User: The target is a DUF559 domain-containing protein from Haliscomenobacter: MAKQNDQLEMYYGALTRNFEFAKQNRVNSTPAESALWEELRNKKLKGYKFRRQHPVGIFILDFYCHAAKLAIEIDGEYHLEQEQQLYDRARTELLYQAGIKELRFTNQDILTNLPSVLGTIIQILEK
The starting binder is an antibody Fv: VH: EVQLLESGGGLVQPGGSLRLSCAASGFTFSYFGMSWVRQAPGKGLEWVSAISGLSGNTYYADSVKGRFTISRDNSKNTLYLQMNSLRAEDTAVYYCARVHVTSATAFGLWGRGTLVTVSS VL: QSVLTQPPSVSAAPGQKVTISCSGSSSNIGAFDVSWYQQLPGTAPKLLIYDDEYRPSGIPDRFSGSKSGTSATLGITGLQTGDEADYYCGTADDSTNTMVFGGGTKLTVL

A model of the two together, with the target as the first chain:
Amino acid sequence: MAKQNDQLEMYYGALTRNFEFAKQNRVNSTPAESALWEELRNKKLKGYKFRRQHPVGIFILDFYCHAAKLAIEIDGEYHLEQEQQLYDRARTELLYQAGIKELRFTNQDILTNLPSVLGTIIQILEK
Amino acid sequence: EVQLLESGGGLVQPGGSLRLSCAASGFTFSYFGMSWVRQAPGKGLEWVSAISGLSGNTYYADSVKGRFTISRDNSKNTLYLQMNSLRAEDTAVYYCARVHVTSATAFGLWGRGTLVTVSS
Amino acid sequence: QSVLTQPPSVSAAPGQKVTISCSGSSSNIGAFDVSWYQQLPGTAPKLLIYDDEYRPSGIPDRFSGSKSGTSATLGITGLQTGDEADYYCGTADDSTNTMVFGGGTKLTVL
């Protein structure tokens, strides 16, 4: 059907996020995002359904599994993080209030040690 | 503890104006886009307008464009709907709504509604 | 006319199962997640199902949602007299850049 990323960008701003903000921040997947998504999509990881670019309030989660209430975030580079740190802290606060667990990985965790990343995710999913 | 409470409804003549308010409590108001949804007596739900949480971008149903203005005051945790050039077909209960915390399109939190009657 | 089409009414006996359909197009149900709302007489709508299939906290598992193509379905099993209400589907529509609802379905429990 329609491409999910384009349509998510069109609708996040109306209700939970600014459309313009979402477009600026999520135009293309990074290599790490793509590598992890390939392992999560189509229920490939132990049959759990993950969604990509999933909204929580005005924030966007990189990946979300509703059955486990689990968010997975891929951290960006440190020296581009000043506004991002404040944004991330507010997002973490909202996730906690909503009962959503959060796992964070770096780009390098995913690109150089994907089996370990998947193992960690599976441990949380099966608790 | 999480609540939305509408006020400002009442009887108004066609062509008149009315301002609705929605007081939010129990959540961080600025983290959410907000919406107005209305329901004419004996009819279904009709989405009216929305406003984003950060930029204040606004969106309107065609039926109200140019006549209604949505706004918010994040310092007062309050959503507004200014309704001008009112018509009989605007008669409805007006609900304040917020999306579910993990959804872009589903209204998870609703107020009790406030009745607007437009009648000669 | 509603952008999303629902049957105007359905009915069934207590304990039975009903389904309520919601038909749309590629610009709405085919593109975006679907939500379902219950409106008991004299009350505000209440979210039953979001993102096609998920239940908010407090909604029993006898309520279910599914989507196929441009159609969505709400299922209610173990029907109770307290389920007698109006039911609405809702989603976004990218051709108009708006949110849209179905016309509503009145469920009668006989």
């Amino acid at each position: 059907m329609a491409k999910q990323n384009d349509q998510l960008e069109m609708y996040y701003g109306a209700l939970t996020r600014n459309f313009e903000f979402a477009k600026q921040n999520r135009v293309n997947s990074t290599p790490a995002e793509s590598a992890l998504w390939e392992e999560l999509r189509n229920k490939k990881l132990k049959g759990y359904k993950f969604r990509r670019q999933h909204p929580v309030g005005i924030f966007i989660l990189d990946f979300y599994c509703h059955a486990a209430k689990l968010a997975i975030e891929i951290d960006g580079e440190y020296h581009l993080e000043q506004e991002q740190q404040l944004y991330d802290r507010a997002r973490t606060e909202l996730l906690y209030q909503a009962g959503i667990k959060e796992l964070r990985f770096t780009n390098q965790d995913i690109l150089t040690n994907l089996p370990s990343v998947l193992g960690t995710i599976i441990q949380i999913l099966e608790k | 503890e999480v609540q939305l409470l509408e006020s400002g409804g009442g009887l108004v003549q066609p062509g008149g104006s009315l301002r609705l308010s929605c007081a939010a409590s129990g959540f961080t108001f600025s983290y959410f886009g907000m919406s107005w949804v209305r329901q004419a007596p004996g009819k279904g739900l009709e989405w009216v307008s929305a406003i984003s949480g950060l930029s204040g971008n606004t969106y309107y149903a065609d039926s109200v464009k140019g006549r209604f203005t949505i706004s918010r005051d994040n310092s007062k945790n309050t959503l507004y709907l200014q309704m001008n050039s009112l018509r009989a077909e605007d008669t409805a209960v007006y609900y304040c709504a917020r999306v579910h915390v993990t959804s872009a399109t589903a209204f998870g939190l609703w107020g009790r509604g406030t009745l607007v009657t437009v009648s000669s | 006319q509603s952008v999303l089409t629902q049957p105007p009414s359905v009915s069934a006996a207590p304990g039975q199962k009903v389904t309520i359909s919601c038909s749309g197009s590629s610009s709405n149900i085919g593109a975006f997640d679907v939500s379902w709302y219950q409106q008991l007489p004299g009350t505000a709508p209440k979210l039953l199902i979001y993102d096609d299939e998920y239940r908010p906290s407090g909604i029993p598992d006898r309520f279910s949602g599914s989507k196929s193509g441009t159609s969505a379905t709400l299922g209610i099993t173990g029907l109770q007299t307290g389920d007698e209400a109006d039911y609405y589907c809702g989603t976004a529509d990218d051709s108009t850049n708006t949110m849209v609802f179905g016309g509503g379905t009145k469920l009668t429990v006989l």
Where do they meet?

Expert: All structures and outcomes here are computed predictions, untested by experiment. Numbering is sequential along each chain; H: and L: mark the binder's heavy and light chains, and target residues have no prefix.

The heavy chain forms backbone hydrogen bonds with His54, Gly57 and Ile58, and rests against the helices carrying Leu15 and Leu94. The light chain meets Gln7, Tyr11 and His66, and forms salt bridges with Lys49 and Arg51.

User: The first trial combines H:Y31G, H:S52T and L:F32L. H:Tyr31 hydrogen-bonds to Ile58 and Glu93 and lies against Phe59, Ala90 and Leu94. H:Ser52 grazes Gly13 and Ala14, while L:Phe32 contacts Gln7 and Tyr11. How does affinity compare with the incumbent, the best design so far?

Expert: It is predicted to fall far short, with no reliable bound arrangement. Removing two aromatic rings probably costs packing, though the substitutions cannot be judged separately.

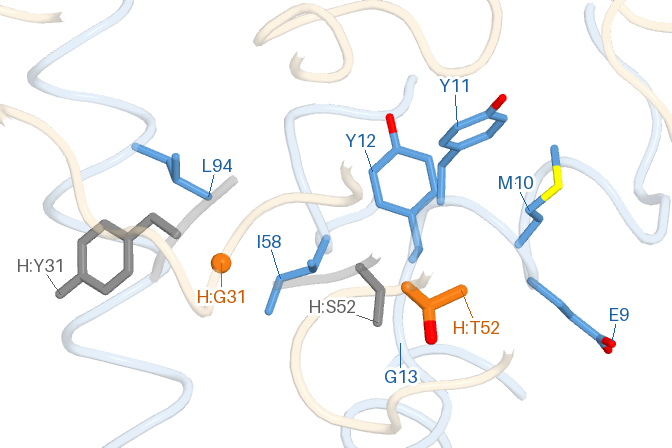
H:Y31G and H:S52T near Gly13, Ile58 and Leu94, with old side chains gray, new ones orange and target residues blue. In every panel, a dashed line is a polar contact in that particular model; the text follows the consensus of the predictions, so the two can differ.

User: L:Ala92 has no lasting target contact. True or false: L:A92D would boost affinity.

Expert: False; predicted affinity goes down. The variant cannot be placed with confidence, so contacts do not explain the loss.

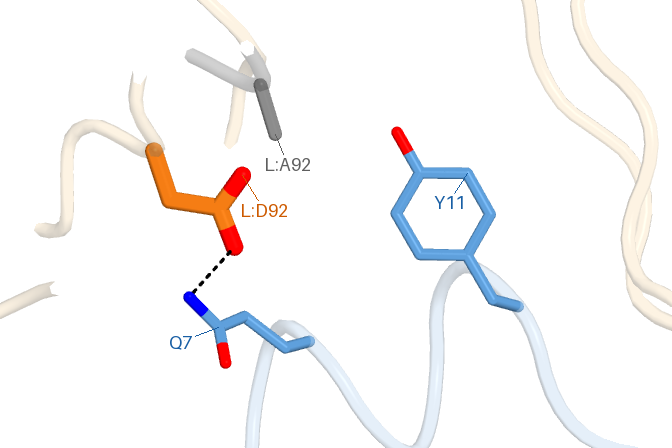
L:A92D with the target's Gln7 and Tyr11.

User: H:Thr102 makes a backbone hydrogen bond with His54, H:Ser103 brushes Pro55, and L:Gly30 has no stable partner. What would you expect H:T102F, H:S103I and L:G30M to do to binding?

Expert: Probably weaken it greatly. No dependable complex emerges. Two bulkier neighbours might crowd CDR-H3, the third heavy-chain binding loop, but no single substitution is isolated.

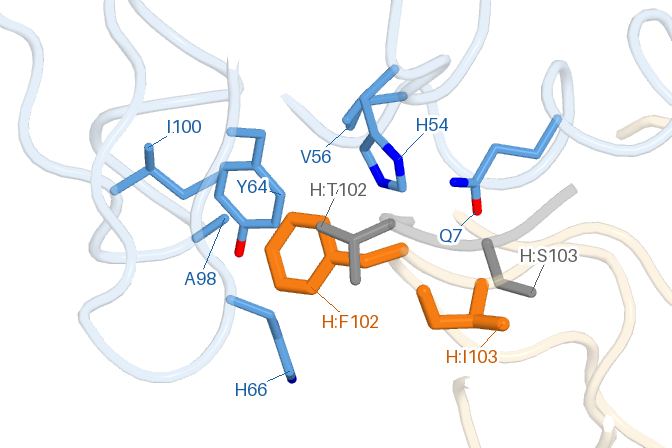
H:T102F and H:S103I with His54, Tyr64 and His66.

User: Take H:Y31L, H:A104P and L:A31N. H:Tyr31 spans Ile58 and the Leu94 helix, H:Ala104 rests on Pro55, and L:Ala31 skims Gln7. I need something at least as good as the incumbent. Does this clear the bar?

Expert: No, it is predicted to fall short, and its placement is uncertain. Leucine lacks tyrosine's ring and hydroxyl, and proline restricts the backbone; either could contribute.

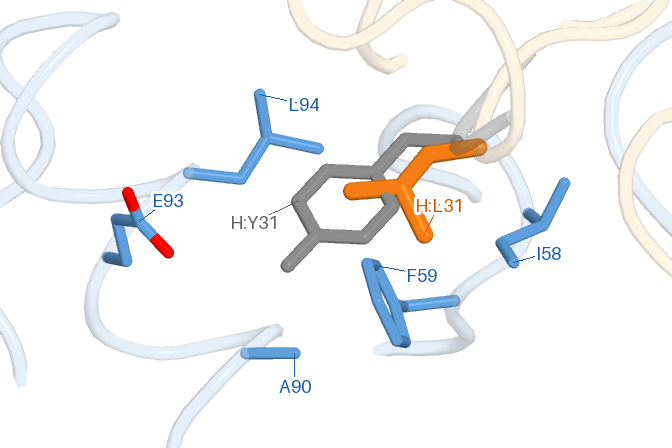
H:Y31L laid onto the earlier design's pose, beside Phe59, Glu93 and Leu94.

User: H:Y31L now comes with L:F32G and L:S95I. These replace the ring against Phe59 and Leu94, the ring against Gln7 and Tyr11, and a serine without steady contacts. Does the variant gain or lose affinity?

Expert: It loses a great deal of predicted affinity, and no convincing pose is found. As in the first trial, both rings disappear, making lost packing a plausible cause.

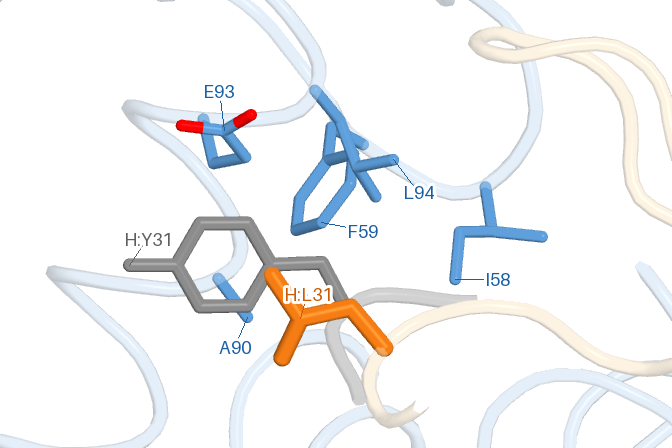
H:Y31L with Ile58, Phe59, Glu93 and Leu94.

User: H:Ile51, H:Ser103 and L:Asp94 lightly touch Ala14, Pro55 and Gln7, respectively. True or false: H:I51R, H:S103N and L:D94V make a weaker binder.

Expert: True, it is predicted to become much weaker. Its pose is unresolved, and such faint contacts hardly explain the drop. Arginine might disturb the antibody's own packing.

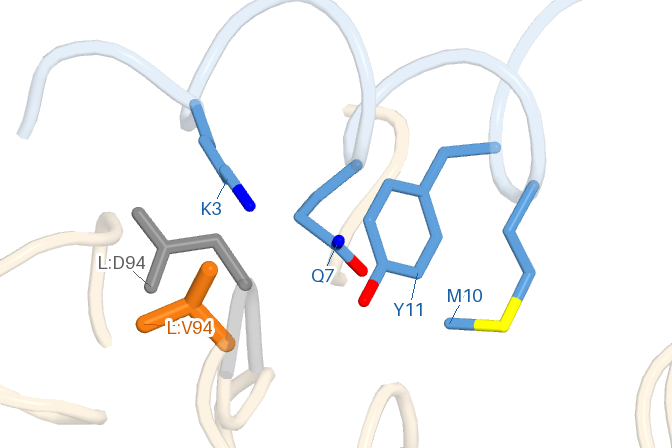
L:D94V with Lys3, Gln7 and Tyr11.

User: How does H:T102S with H:A104V and L:S95D compare with the incumbent? H:Thr102 bonds to His54, H:Ala104 meets Pro55, and L:Ser95 has no regular partner.

Expert: It falls short in computed affinity, so the starting design remains the incumbent. Without a trustworthy pose, I can only suggest that CDR-H3 is sensitive to side-chain size here.

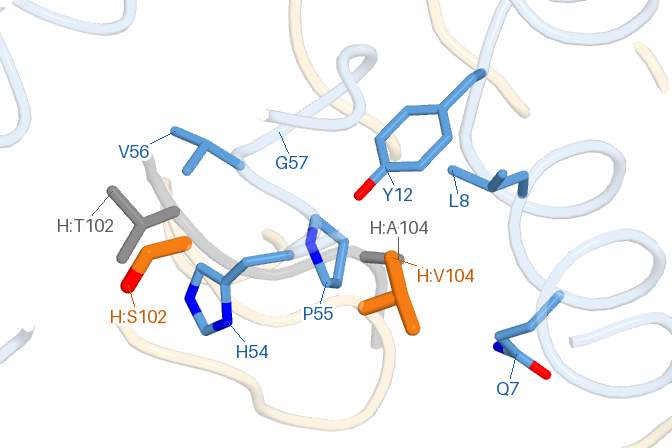
H:A104V and H:T102S near His54, Pro55 and Gly57.

User: H:Gly33 shares a backbone hydrogen bond with Leu15, while H:Ser55 and L:Ala92 lack steady contacts. True or false: H:G33P, H:S55E and L:A92D would boost affinity.

Expert: True, predicted affinity goes up, and all three are carried forward. The binder repositions, with H:Pro33 against Tyr11, Tyr12, Gly57 and Ile58. L:Asp92 grazes Ala14, Leu15 and Thr16, while H:Glu55 finds no stable partner. H:Tyr31 adds packing with Glu93 and L:Tyr50 with His66, but H:Val99 and H:Phe107 leave Leu15.

Proline's compact ring may suit this surface, though its effect is not isolated. L:A92D was unfavorable alone, so its companions either outweigh it or change its setting.

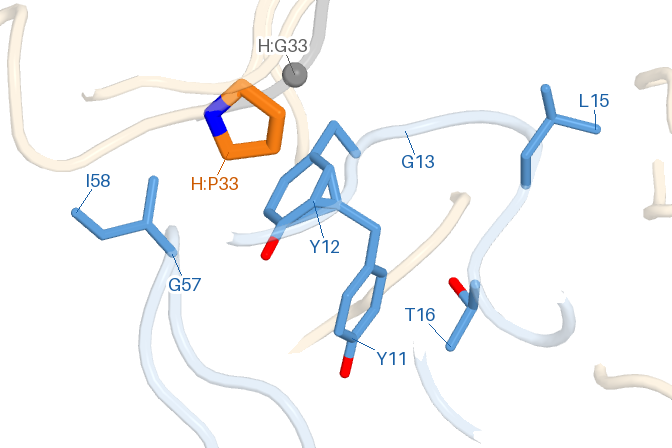
H:G33P among Tyr11, Tyr12, Leu15, Gly57 and Ile58.

User: The framework residue L:Tyr50 lies against His66 and hydrogen-bonds to it. What would you expect L:Y50F to do to binding, if anything?

Expert: Probably strengthen it, and this variant becomes the incumbent. The pose adjusts, and L:Phe50 keeps the packing without the hydrogen bond. The ring seems to be what counts; the hydroxyl's bond may not repay the cost of taking it out of water.

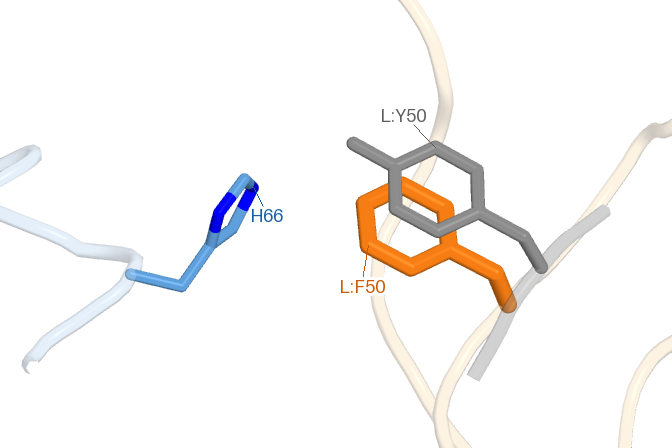
L:Y50F beside His66.

User: L:Asn97 makes no consistent contact. Is the L:N97Q variant at least as good as the incumbent?

Expert: Yes, it roughly matches it in predicted affinity, but is not adopted. In a shifted pose, the longer amide just reaches Thr16 and Arg17, apparently too lightly to matter.

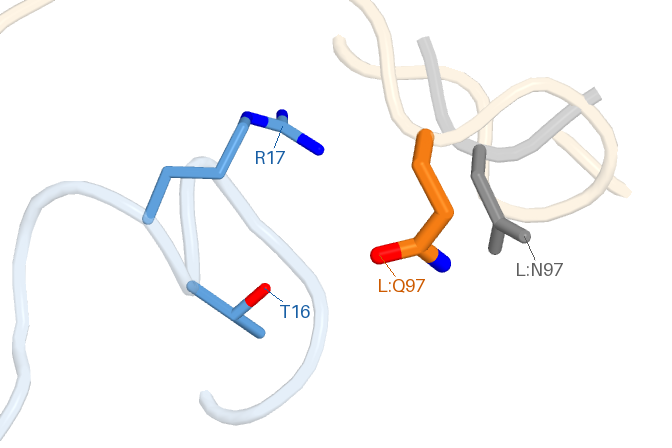
L:N97Q near Thr16 and Arg17.

User: In the incumbent, H:Tyr59 brushes Asn18, L:Phe32 has no steady partner, and L:Phe50 rests on His66. Do H:Y59D, L:F32I and L:F50L together gain or lose affinity?

Expert: They lose affinity heavily in the prediction. H:Asp59 hydrogen-bonds to Thr16 and L:Ile32 meets Phe19, but L:Leu50 lets go of His66. As the binder moves, H:Tyr31 loses Phe59, and H:Val101 loses both its Gly57 backbone bond and its Leu94 packing. The new contacts probably cannot compensate for those central ones.

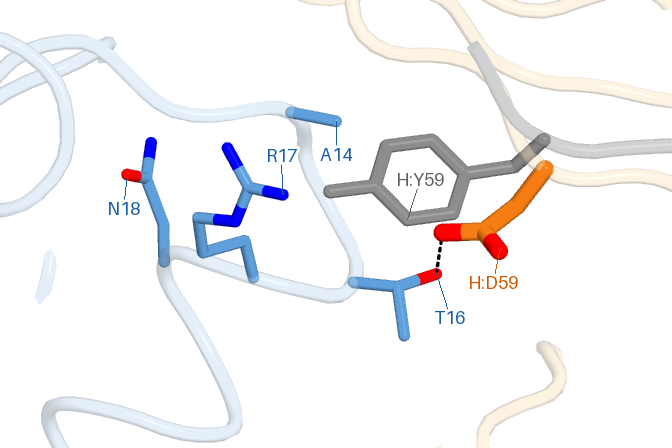
H:Y59D with Thr16, Arg17 and Asn18.

User: H:Pro33 now sits against Gly57. True or false: H:P33L weakens binding.

Expert: True, modelled binding becomes weaker. H:Leu33 holds no lasting contact. The altered pose brings H:Ala104 onto Tyr12 and L:Phe32 onto Ala14, but costs H:Tyr31 its packing with Glu93. Proline's compactness or rigidity seems more useful here than a larger hydrophobic group.

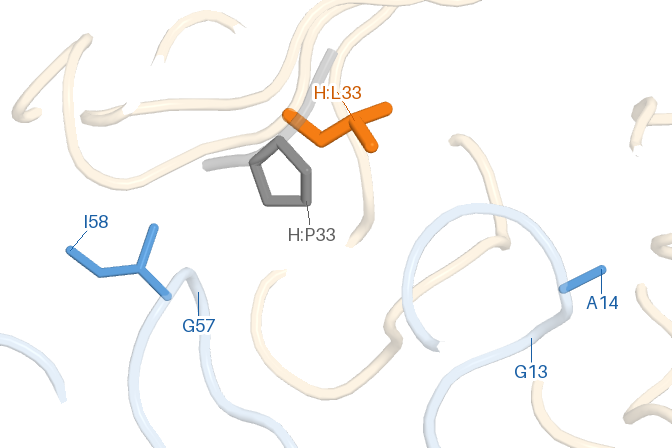
H:P33L near Gly57 and Ile58.

User: L:Ala31 currently has no stable target contact. How does L:A31Y compare with the incumbent?

Expert: It matches it closely in predicted affinity, and the incumbent stays. Although the pose moves, tyrosine finds no partner either, which suggests that this position contributes little.

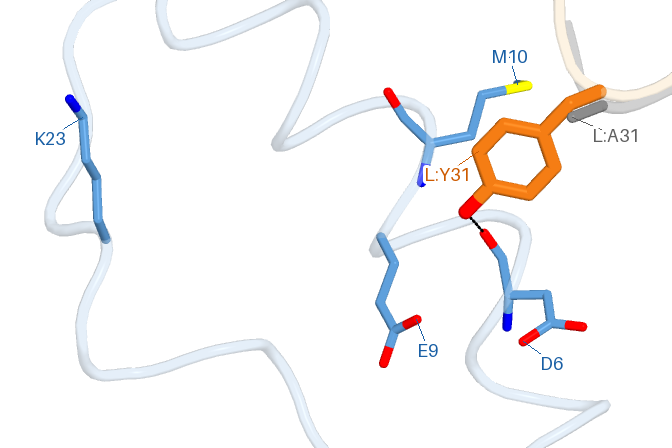
L:A31Y with Asp6, Glu9, Met10 and Lys23.

User: H:Gly53 skims Ile58. H:Val101 bonds backbone to backbone with Gly57 and nestles against Leu94 and Ala98, while L:Glu53 pairs with Lys49. True or false: H:G53F, H:V101L and L:E53Q would boost affinity.

Expert: False; predicted affinity drops sharply, leaving no credible pose. The larger heavy-chain residues may crowd the interface, and neutral glutamine cannot keep the salt bridge. Their individual shares are unknown.

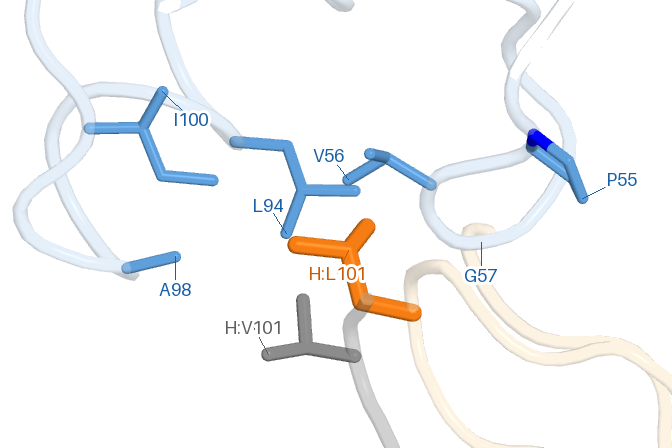
H:V101L laid onto the earlier design's pose, near Gly57, Leu94 and Ala98.

User: H:Ser52 only grazes Gly13 and Ala14, H:Tyr59 brushes Asn18, and L:Asn97 lacks a steady partner. What would you expect from H:S52L, H:Y59L and L:N97Q?

Expert: Probably stronger binding, and all three enter the incumbent. Both leucines press against Leu15, with H:Leu52 also reaching Phe19 and H:Leu59 reaching Asn18. L:Gln97 lightly touches Ala14 and Arg17. In the new pose, L:Phe32 meets Tyr12, and L:Asp92 contacts Ala14 and hydrogen-bonds to the Leu15 backbone, while H:Phe32 leaves Gly57.

Since L:N97Q alone changed little, the leucines are the likelier cause, perhaps by covering the helix's hydrophobic face. Neither can be credited individually.

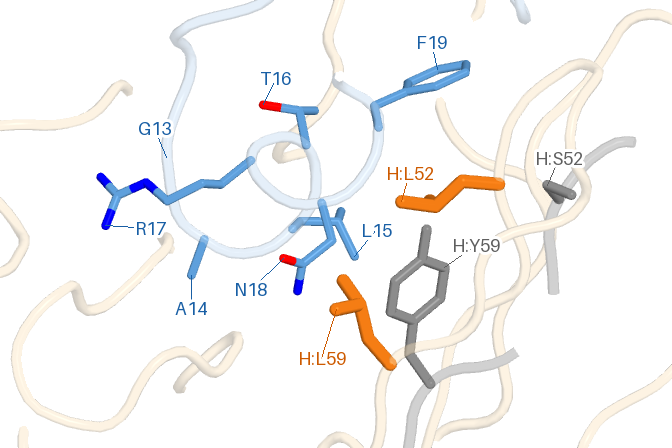
H:S52L and H:Y59L with Leu15, Asn18 and Phe19.

User: H:Ser103 has no persistent contact in this incumbent. I need binding at least as good. Does H:S103Y clear that bar?

Expert: No, it is predicted to fall far short. H:Tyr103 lies against His54, Tyr64 and His66, but the binder shifts: H:Val101 loses its Gly57 bond and Leu94 packing, and H:Thr102 loses Tyr64. Accommodating the ring probably pulls the loop off more valuable contacts.

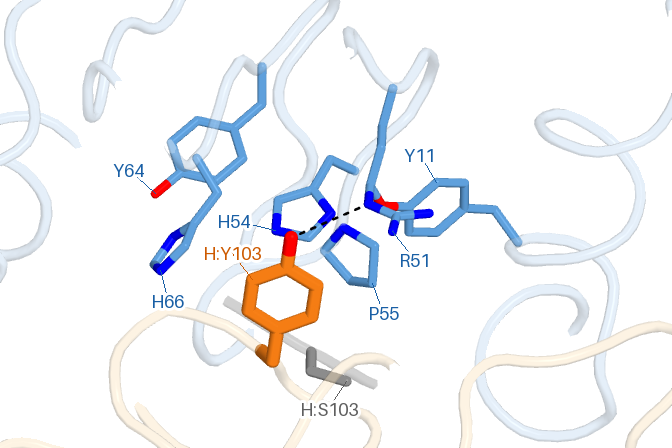
H:S103Y among His54, Tyr64 and His66.

User: Which design is best overall?

Expert: The one carrying H:G33P, H:S52L, H:S55E, H:Y59L, L:Y50F, L:A92D and L:N97Q. It is predicted to bind far better than the start, with moderate confidence in its interface.

Its sequence is: VH: EVQLLESGGGLVQPGGSLRLSCAASGFTFSYFPMSWVRQAPGKGLEWVSAILGLEGNTLYADSVKGRFTISRDNSKNTLYLQMNSLRAEDTAVYYCARVHVTSATAFGLWGRGTLVTVSS VL: QSVLTQPPSVSAAPGQKVTISCSGSSSNIGAFDVSWYQQLPGTAPKLLIFDDEYRPSGIPDRFSGSKSGTSATLGITGLQTGDEADYYCGTDDDSTQTMVFGGGTKLTVL

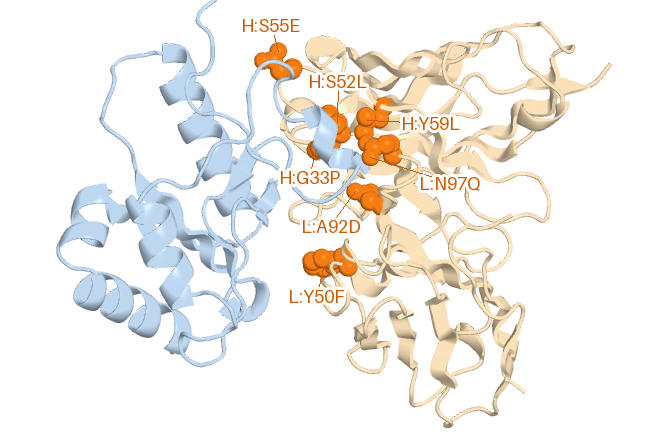
The whole final complex, with the target pale blue, the binder pale orange and side chains that differ from the start as orange spheres.

User: What does this target want from a binder?

Expert: The predictions favor preserving the backbone bonds from H:Tyr31 to Ile58, H:Val101 to Gly57 and H:Thr102 to His54. Tyrosine at H:31 also supplies a ring for Phe59 and Leu94 and a hydrogen bond to Glu93, while valine at H:101 fits against Leu94 and Ala98.

Around that core, they favor compact proline at H:33, leucines at H:52 and H:59 over Leu15, and phenylalanine at L:50 against His66. Acidic side chains complete the modelled interface: L:Asp33 pairs with Arg51, L:Glu53 with Lys49 and L:Asp94 with Arg17. L:Asp92 bonds to the backbone of Ala14 and Leu15, though it was favored only in combination.

The predictions argue against leucine at H:33 and tyrosine at H:103. Less directly, through combined substitutions, they discourage removing the rings of H:Tyr31 and L:Phe32 or adding bulk from H:101 to H:104. New contacts appear to be a poor trade when they displace CDR-H3 from Gly57.